# Substitutions in an antibody Fv against a DUF1659 domain-containing protein

The target was a DUF1659 domain-containing protein from Selenomonas ruminantium: MATRMNPVTKLQIKVVIGTDPKGKDQLACRSYTVSSDLADADVLSIGSKLAALQNYPVHAICRQDDATLAE

The starting Fv, numbered sequentially along each chain, was: VH: QVQLQQSGPRLVRPSQTLSLTCAISGDSVSNGDVLWSWIRQSPSRGLEWLGRTAVNPGGTNDYAVSVKSRITVNPDTSRNQFTLQLNSVTPEDTALYYCARTLTPQEEFRLDFDYWGQGTLVTVSS VL: QSALTQPASVSGSPGQSITISCTGTSSEVVLEGLLSWYQQHPDKAPKVLLYEATKRASGVSSRFSGSKSGNTASLTISGLQAEDQADYHCSSLTRDGKWVFGGGTKLTVL

Backbone model:
């Protein structure tokens, strides 16, 4: 039976930092390590509050989970 | 090199308004990558963040719940400074007051205070 | 009362390692990568040591390290020196985007 070991969770705030001449959005990712035990609703709430502390338009709030798998 | 220089009175009577100024060199009060905060320190409550400037021009400042009814923080672009006004002070507002630059989440999540003023000890007493 | 709880004091002898804890007491405080540690010598403003719980600010000795487990973050000072005698504060953000500080820890070097 496989288990997750050493889980790492990143809260990502993707923001629009500009547009190219053809109108395509240029994105940047602000990545922040949070507790893996947080529910998605809490990650979203935290991400929204952090995004309010900067002035680039928010493209998305994302959660990324990484872990080593072992038996 | 960023430097924050504080000025203002060191004695204020109860019920009056405490006013302090923080002059900025080496950076701009309108720098969109940082915020400007006031923090105070007392033996009974330790360090307390009081408030900060708005993220955007025309935006809303943010303040600690404990003082939000009495506090105003105002940037002054023409003098490159920002001020603290705390109304209706009591002896409990006696503290060492600091201005500080507040980092914001950019490419790296720096949310700390990296530059501080020299501190102004304000006594509220009759 | 503080949303972040620190021991009031800790002590150690030169050359030893000491650890100062910072524990969140409310779900409104975000401890993980929002937590910072500050050193404050007498009559001076605080100076940031660590940000994002574990990352050292520029110019900070590798003797200072941070860790986190559950609701508790820790600052560890290895190879304790007389100059490390100071007050140490943790700080974090509430979910409403407001900064909060722990009560502070006085480190005495014996």
């Amino acid at each position: 039976m496989a288990t997750r070991m050493n889980p790492v969770t990143k809260l990502q705030i993707k923001v629009v930092i500009g547009t190219d001449p053809k109108g395509k959005d240029q994105l940047a990712c602000r990545s922040y390590t949070v507790s893996s035990d947080l529910a998605d609703a809490d990650v979203l709430s935290i991400g929204s509050k952090l995004a309010a502390l900067q002035n680039y338009p928010v493209h998305a709030i994302c959660r990324q989970d990484d872990a080593t798998l072992a038996e | 090199q960023v430097q924050l220089q504080q000025s203002g009175p060191r004695l204020v009577r109860p019920s009056q308004t405490l006013s302090l100024t923080c002059a900025i060199s080496g950076d701009s009060v309108s720098n969109g990558d940082v915020l400007w905060s006031w923090i105070r320190q007392s033996p009974s409550r330790g360090l307390e963040w009081l408030g900060r400037t708005a993220v955007n021009p025309g935006g809303t400042n943010d303040y600690a719940v404990s003082v939000k009814s009495r506090i105003t923080v105002n940037p002054d672009t023409s003098r490159n400074q920002f001020t603290l006004q705390l109304n209706s002070v009591t002896p409990e507002d006696t503290a060492l007051y600091y201005c500080a630059r507040t980092l914001t989440p950019q490419e790296e999540f720096r949310l700390d205070f990296d530059y501080w003023g020299q501190g102004t000890l304000v006594t509220v007493s009759s | 009362q503080s949303a972040l709880t620190q021991p009031a004091s800790v002590s150690g002898s030169p050359g030893q390692s000491i650890t100062i804890s910072c524990t969140g007491t409310s779900s409104e405080v975000v401890l993980e990568g929002l937590l910072s540690w500050y050193q404050q010598h007498p009559d001076k403003a605080p100076k940031v040591l660590l940000y994002e719980a574990t990352k050292r600010a520029s110019g900070v000795s590798s003797r200072f390290s941070g860790s986190k487990s559950g609701n508790t973050a820790s600052l560890t000072i290895s190879g304790l020196q007389a100059e490390d005698q100071a007050d140490y504060h943790c700080s974090s953000l509430t979910r409403d985007g407001k900064w909060v500080f722990g009560g502070g820890t006085k480190l005495t070097v014996l």

All structures and changes in binding were predicted by computer, and none was measured at the bench.

## Light L93M

The light L93M mutant was predicted to bind about as well as the starting design, which remained the incumbent. Leucine had only grazed target L50 and L53, whereas methionine settled against L53. Light E32 also reached target T33, but heavy F109 came away from target L50, so the changes may have cancelled out.

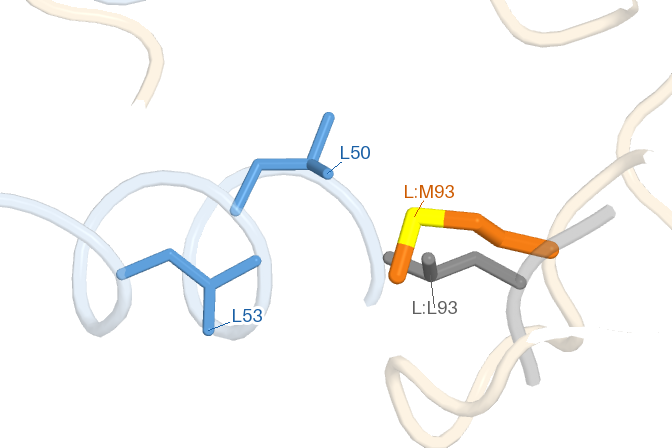
Light L93M beside target L50 and L53, with the old side chain gray, the new one orange and target residues blue. Dashes in these pictures mark polar contacts in a single prediction; a bond that most other predictions lack is treated as absent in the text.

## Heavy Q106F

Given heavy Q106F, the model expected improved binding, and this mutant became the incumbent. In CDR-H3, glutamine had offered only a backbone hydrogen bond to target R30. Phenylalanine kept it while nestling against target strand residues I13, V15, A28, C29 and R30 and loop residues Q54 and Y56.

Nearby, heavy T104 gained a hydrogen bond to the target L53 backbone, and heavy E107 bonded to target R30 and Y56. The ring probably covered a largely nonpolar patch and steadied the surrounding loop.

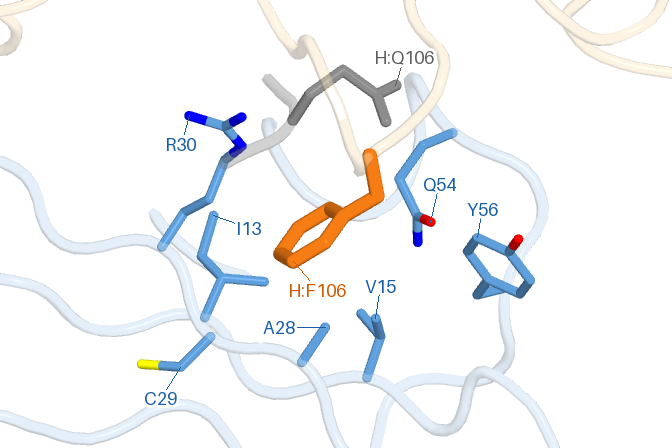
Heavy Q106F among target I13, V15, A28, R30 and Y56.

## Heavy F106D

For heavy F106D, the predicted consequence was a loss of binding. Aspartate found no lasting contact where the ring had sat, and the new hydrogen bonds from heavy T104 and E107 disappeared. A short, charged side chain is costly to strip of water, which likely made it a poor match for this patch.

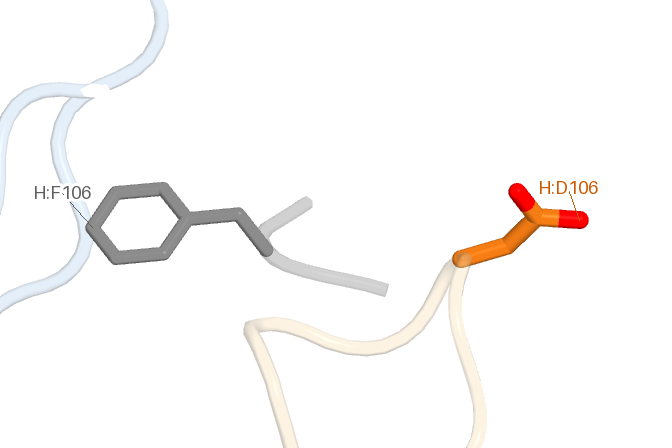
Heavy F106D with the old binder laid onto the new pose and no target residue near enough to draw.

## Heavy G32L/F106H

Compared with the incumbent, heavy G32L/F106H showed essentially no change in computed affinity and was not kept. Histidine retained the backbone bond to target R30 and touched a smaller patch, target I17, A28 and Y56. In CDR-H1, leucine lost glycine's backbone bond to target N55. Another flat ring seemed tolerable at heavy 106, although new contacts elsewhere, such as heavy L35 against target L53, may have compensated.

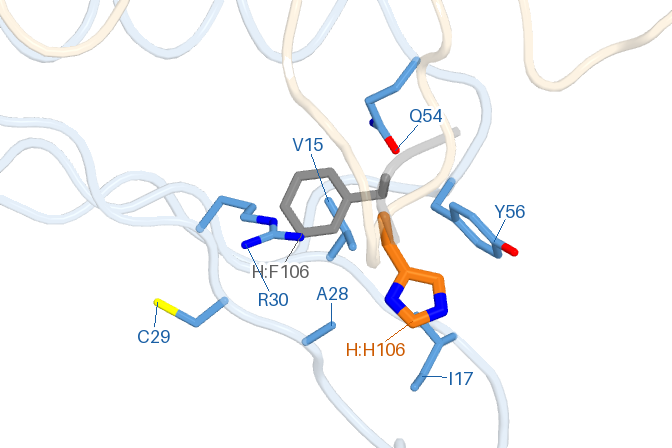
Heavy F106H near target I17, A28, R30 and Y56.

## Light L93I

The model returned roughly unaltered binding for light L93I, so the incumbent stayed. Isoleucine rested on target L50, which leucine had merely brushed, while light L31 lost its contact with that residue. Together with the methionine result, this suggested that the CDR-L3 position had little preference among similarly sized hydrophobic residues.

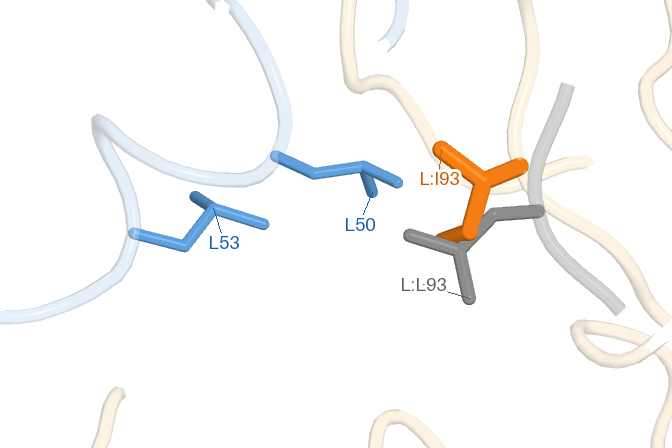
Light L93I next to target L50 and L53.

## Heavy V55F/F109P

Relative to the incumbent, heavy V55F/F109P was predicted to strongly disfavor complex formation. Heavy V55 had lain against target L53 and Q54, and heavy F109 against those residues and R30. The mutant could not be placed reliably, leaving no new contacts to interpret. Proline may have distorted CDR-H3, or phenylalanine may have crowded CDR-H2.

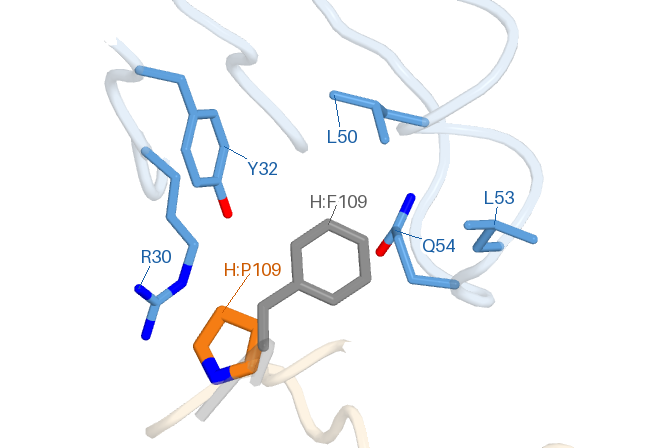
Heavy F109P laid onto the earlier design's pose, with target R30, Y32, L50, L53 and Q54.

## Heavy F106E/light L34W

The heavy F106E/light L34W mutant was expected to bind far less avidly than the incumbent. It removed the ring at heavy 106 and enlarged a leucine that had touched target Y32 and L50. No trustworthy pose emerged. The result echoed aspartate at heavy 106, but tryptophan could have shared the blame.

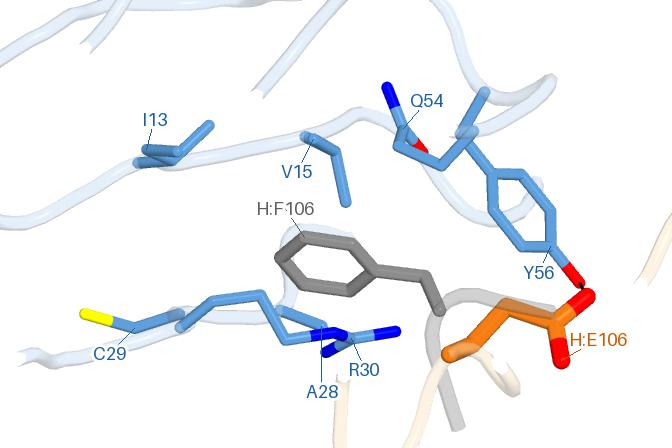
Heavy F106E with target I13, V15, R30 and Y56.

## Light G33D/R95K

With light G33D/R95K, the model anticipated better binding, and both substitutions joined heavy Q106F in the incumbent. In CDR-L1, glycine had hardly reached target Y32 and T33. Aspartate lay against both and hydrogen-bonded to the backbone and side chain of T33, including a backbone-to-backbone link.

In CDR-L3, lysine preserved arginine's salt bridge to target D42 and contact with I46, and added a backbone bond to target S45. The polar pairing along the target strand was a plausible source of the gain, but neither substitution was tested alone.

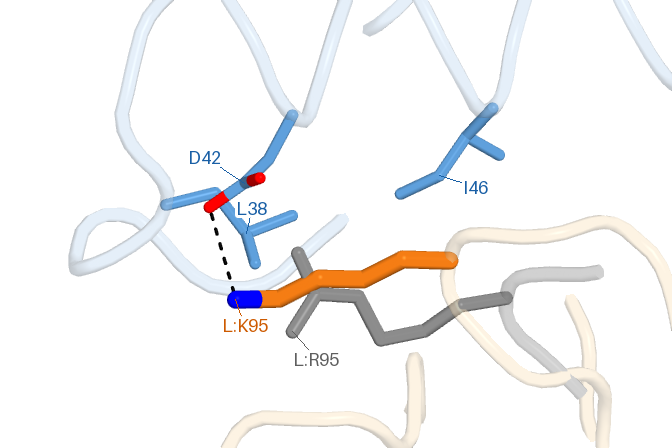
Light R95K beside target L38, D42 and I46.

## Heavy F109Y/light E32N

The modelled effect of heavy F109Y/light E32N was a loss in complex formation. Tyrosine kept contact with target R30, reached Y32 and hydrogen-bonded to the L50 backbone, but gave up phenylalanine's packing against target L50, L53 and Q54. Asparagine lost the contacts that light E32 had made with target T33 and V34. Either loss could have outweighed the added bond.

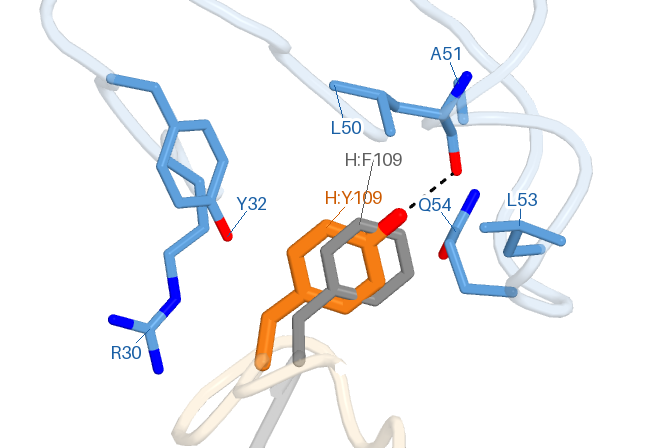
Heavy F109Y among target R30, Y32, L50, L53 and Q54.

## Light D96R/G97D

Against the incumbent, light D96R/G97D showed a large drop in predicted affinity. Both original residues had skimmed target K49. Arginine still did, and the new aspartate moved into closer contact with it. These contacts did not explain so large a drop, though a positive charge near the lysine or strain from replacing glycine might have contributed.

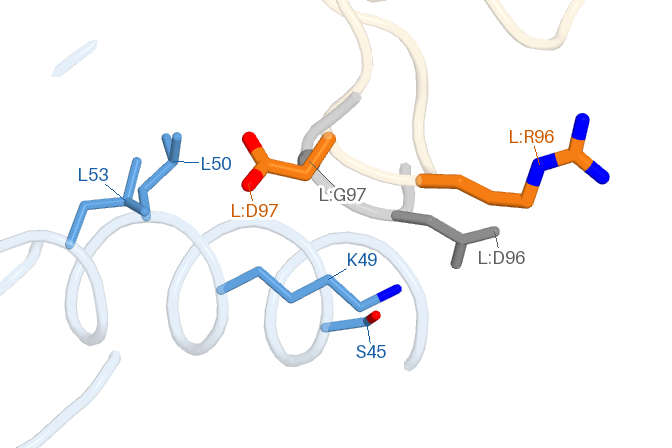
Light D96R/G97D alongside target S45, K49, L50 and L53.

## Heavy T104M

For heavy T104M, the model reported severely impaired binding. Methionine still touched target L53 but lacked threonine's hydrogen bond to its backbone. Heavy F106 also lost its bond to target R30, and heavy E107 let go of target Y56. The small hydroxyl-bearing side chain probably helped hold CDR-H3 in register.

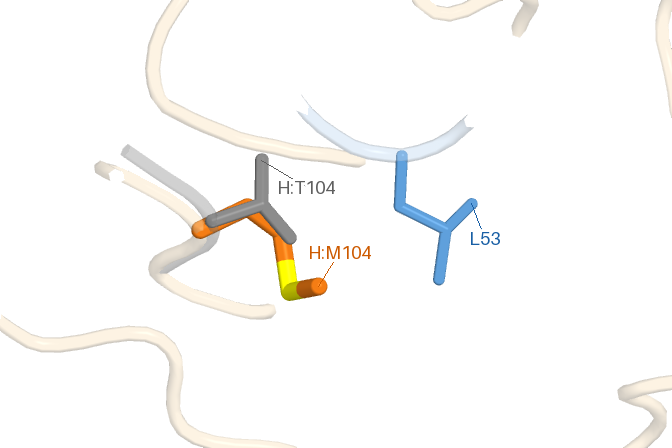
Heavy T104M next to target L53.

## Heavy T104F/L111Y

In the prediction, heavy T104F/L111Y greatly disfavored the complex. Phenylalanine touched target L53 and Q54 without threonine's hydrogen bond, and heavy E107 again lost target Y56. At heavy 111, tyrosine met target L53 where leucine had met L50. This fitted a need for the threonine hydroxyl, although the extra bulk at either position could have hurt.

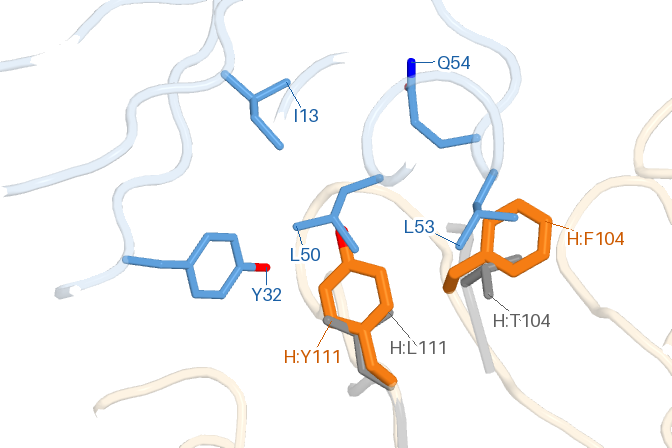
Heavy T104F/L111Y with target Y32, L50, L53 and Q54.

## Heavy F109W

The heavy F109W mutant was predicted to bind less avidly than the incumbent. Tryptophan kept contact with target R30, L50 and Q54 and reached I13, but lost L53. The larger ring may have fitted less snugly between the target's strand and helix residues.

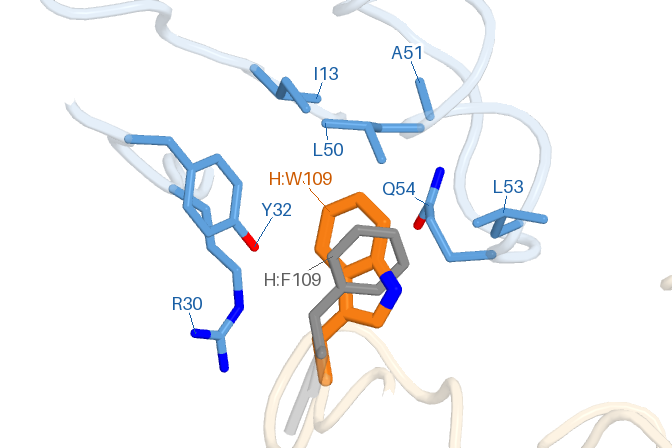
Heavy F109W among target I13, R30, L50, L53 and Q54.

## Heavy F109M/light G97V

Given heavy F109M/light G97V, the model expected stronger binding, and both substitutions entered the incumbent. Methionine preserved phenylalanine's contacts with target R30, L50, L53 and Q54 and added a backbone hydrogen bond to Y32. Valine lay across target helix residues I46, K49 and L50, where glycine had only brushed K49.

Light D96 also formed a salt bridge with target K49, though light L34 lost target L50. Methionine's flexibility and valine's added nonpolar surface could both have helped, and their effects were not separated.

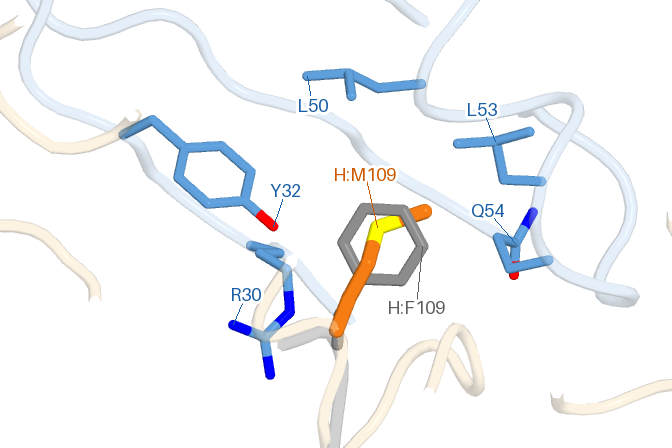
Heavy F109M beside target R30, Y32, L50, L53 and Q54.

## Heavy T104M on the updated incumbent

On this background, the computed consequence of heavy T104M was again a loss, though a less severe one. Methionine touched target L53 without bonding to its backbone, while heavy E107 lost its packing against target Y56 and heavy M109 left target L53. The threonine still appeared to support its neighbors.

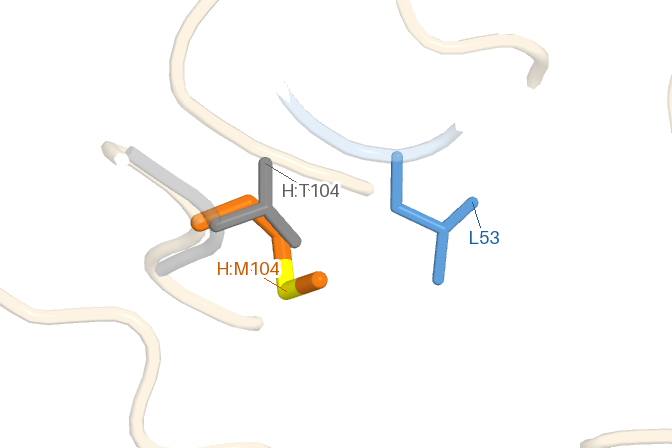
Heavy T104M and target L53.

## The resulting design and what the target wanted

The best design carried heavy Q106F/F109M and light G33D/R95K/G97V. It was predicted to bind far better than the start, with a confidently modelled interface.

Its sequence was: VH: QVQLQQSGPRLVRPSQTLSLTCAISGDSVSNGDVLWSWIRQSPSRGLEWLGRTAVNPGGTNDYAVSVKSRITVNPDTSRNQFTLQLNSVTPEDTALYYCARTLTPFEEMRLDFDYWGQGTLVTVSS VL: QSALTQPASVSGSPGQSITISCTGTSSEVVLEDLLSWYQQHPDKAPKVLLYEATKRASGVSSRFSGSKSGNTASLTISGLQAEDQADYHCSSLTKDVKWVFGGGTKLTVL

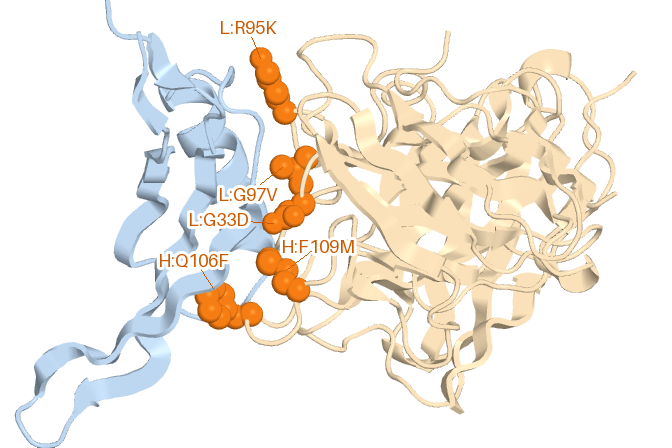
The whole final complex, with the target pale blue, the binder pale orange and side chains that differ from the start as orange spheres.

In CDR-H3, the predictions favored an aromatic ring at heavy 106, over target I13, V15, A28 and Y56. They also favored threonine at heavy 104, bonded to the target L53 backbone, with heavy E107 holding target R30 and Y56. Heavy 109 did best with a moderately sized hydrophobic residue against target L50 and L53, either phenylalanine or, alongside light V97, methionine.

On the light chain, the favored combination had D33 hydrogen-bonding to target T33 and a compact hydrophobic V97 on the target helix. Light K95 and D96 complemented the charges of target D42 and K49, respectively. Light 93 accepted leucine, isoleucine and methionine about equally.

The predictions argued against acidic residues at heavy 106, larger nonpolar residues at heavy 104 and tryptophan at heavy 109. Proline or tyrosine at heavy 109 and charge reversal at light 96 also looked unfavorable, but that evidence came only from paired substitutions.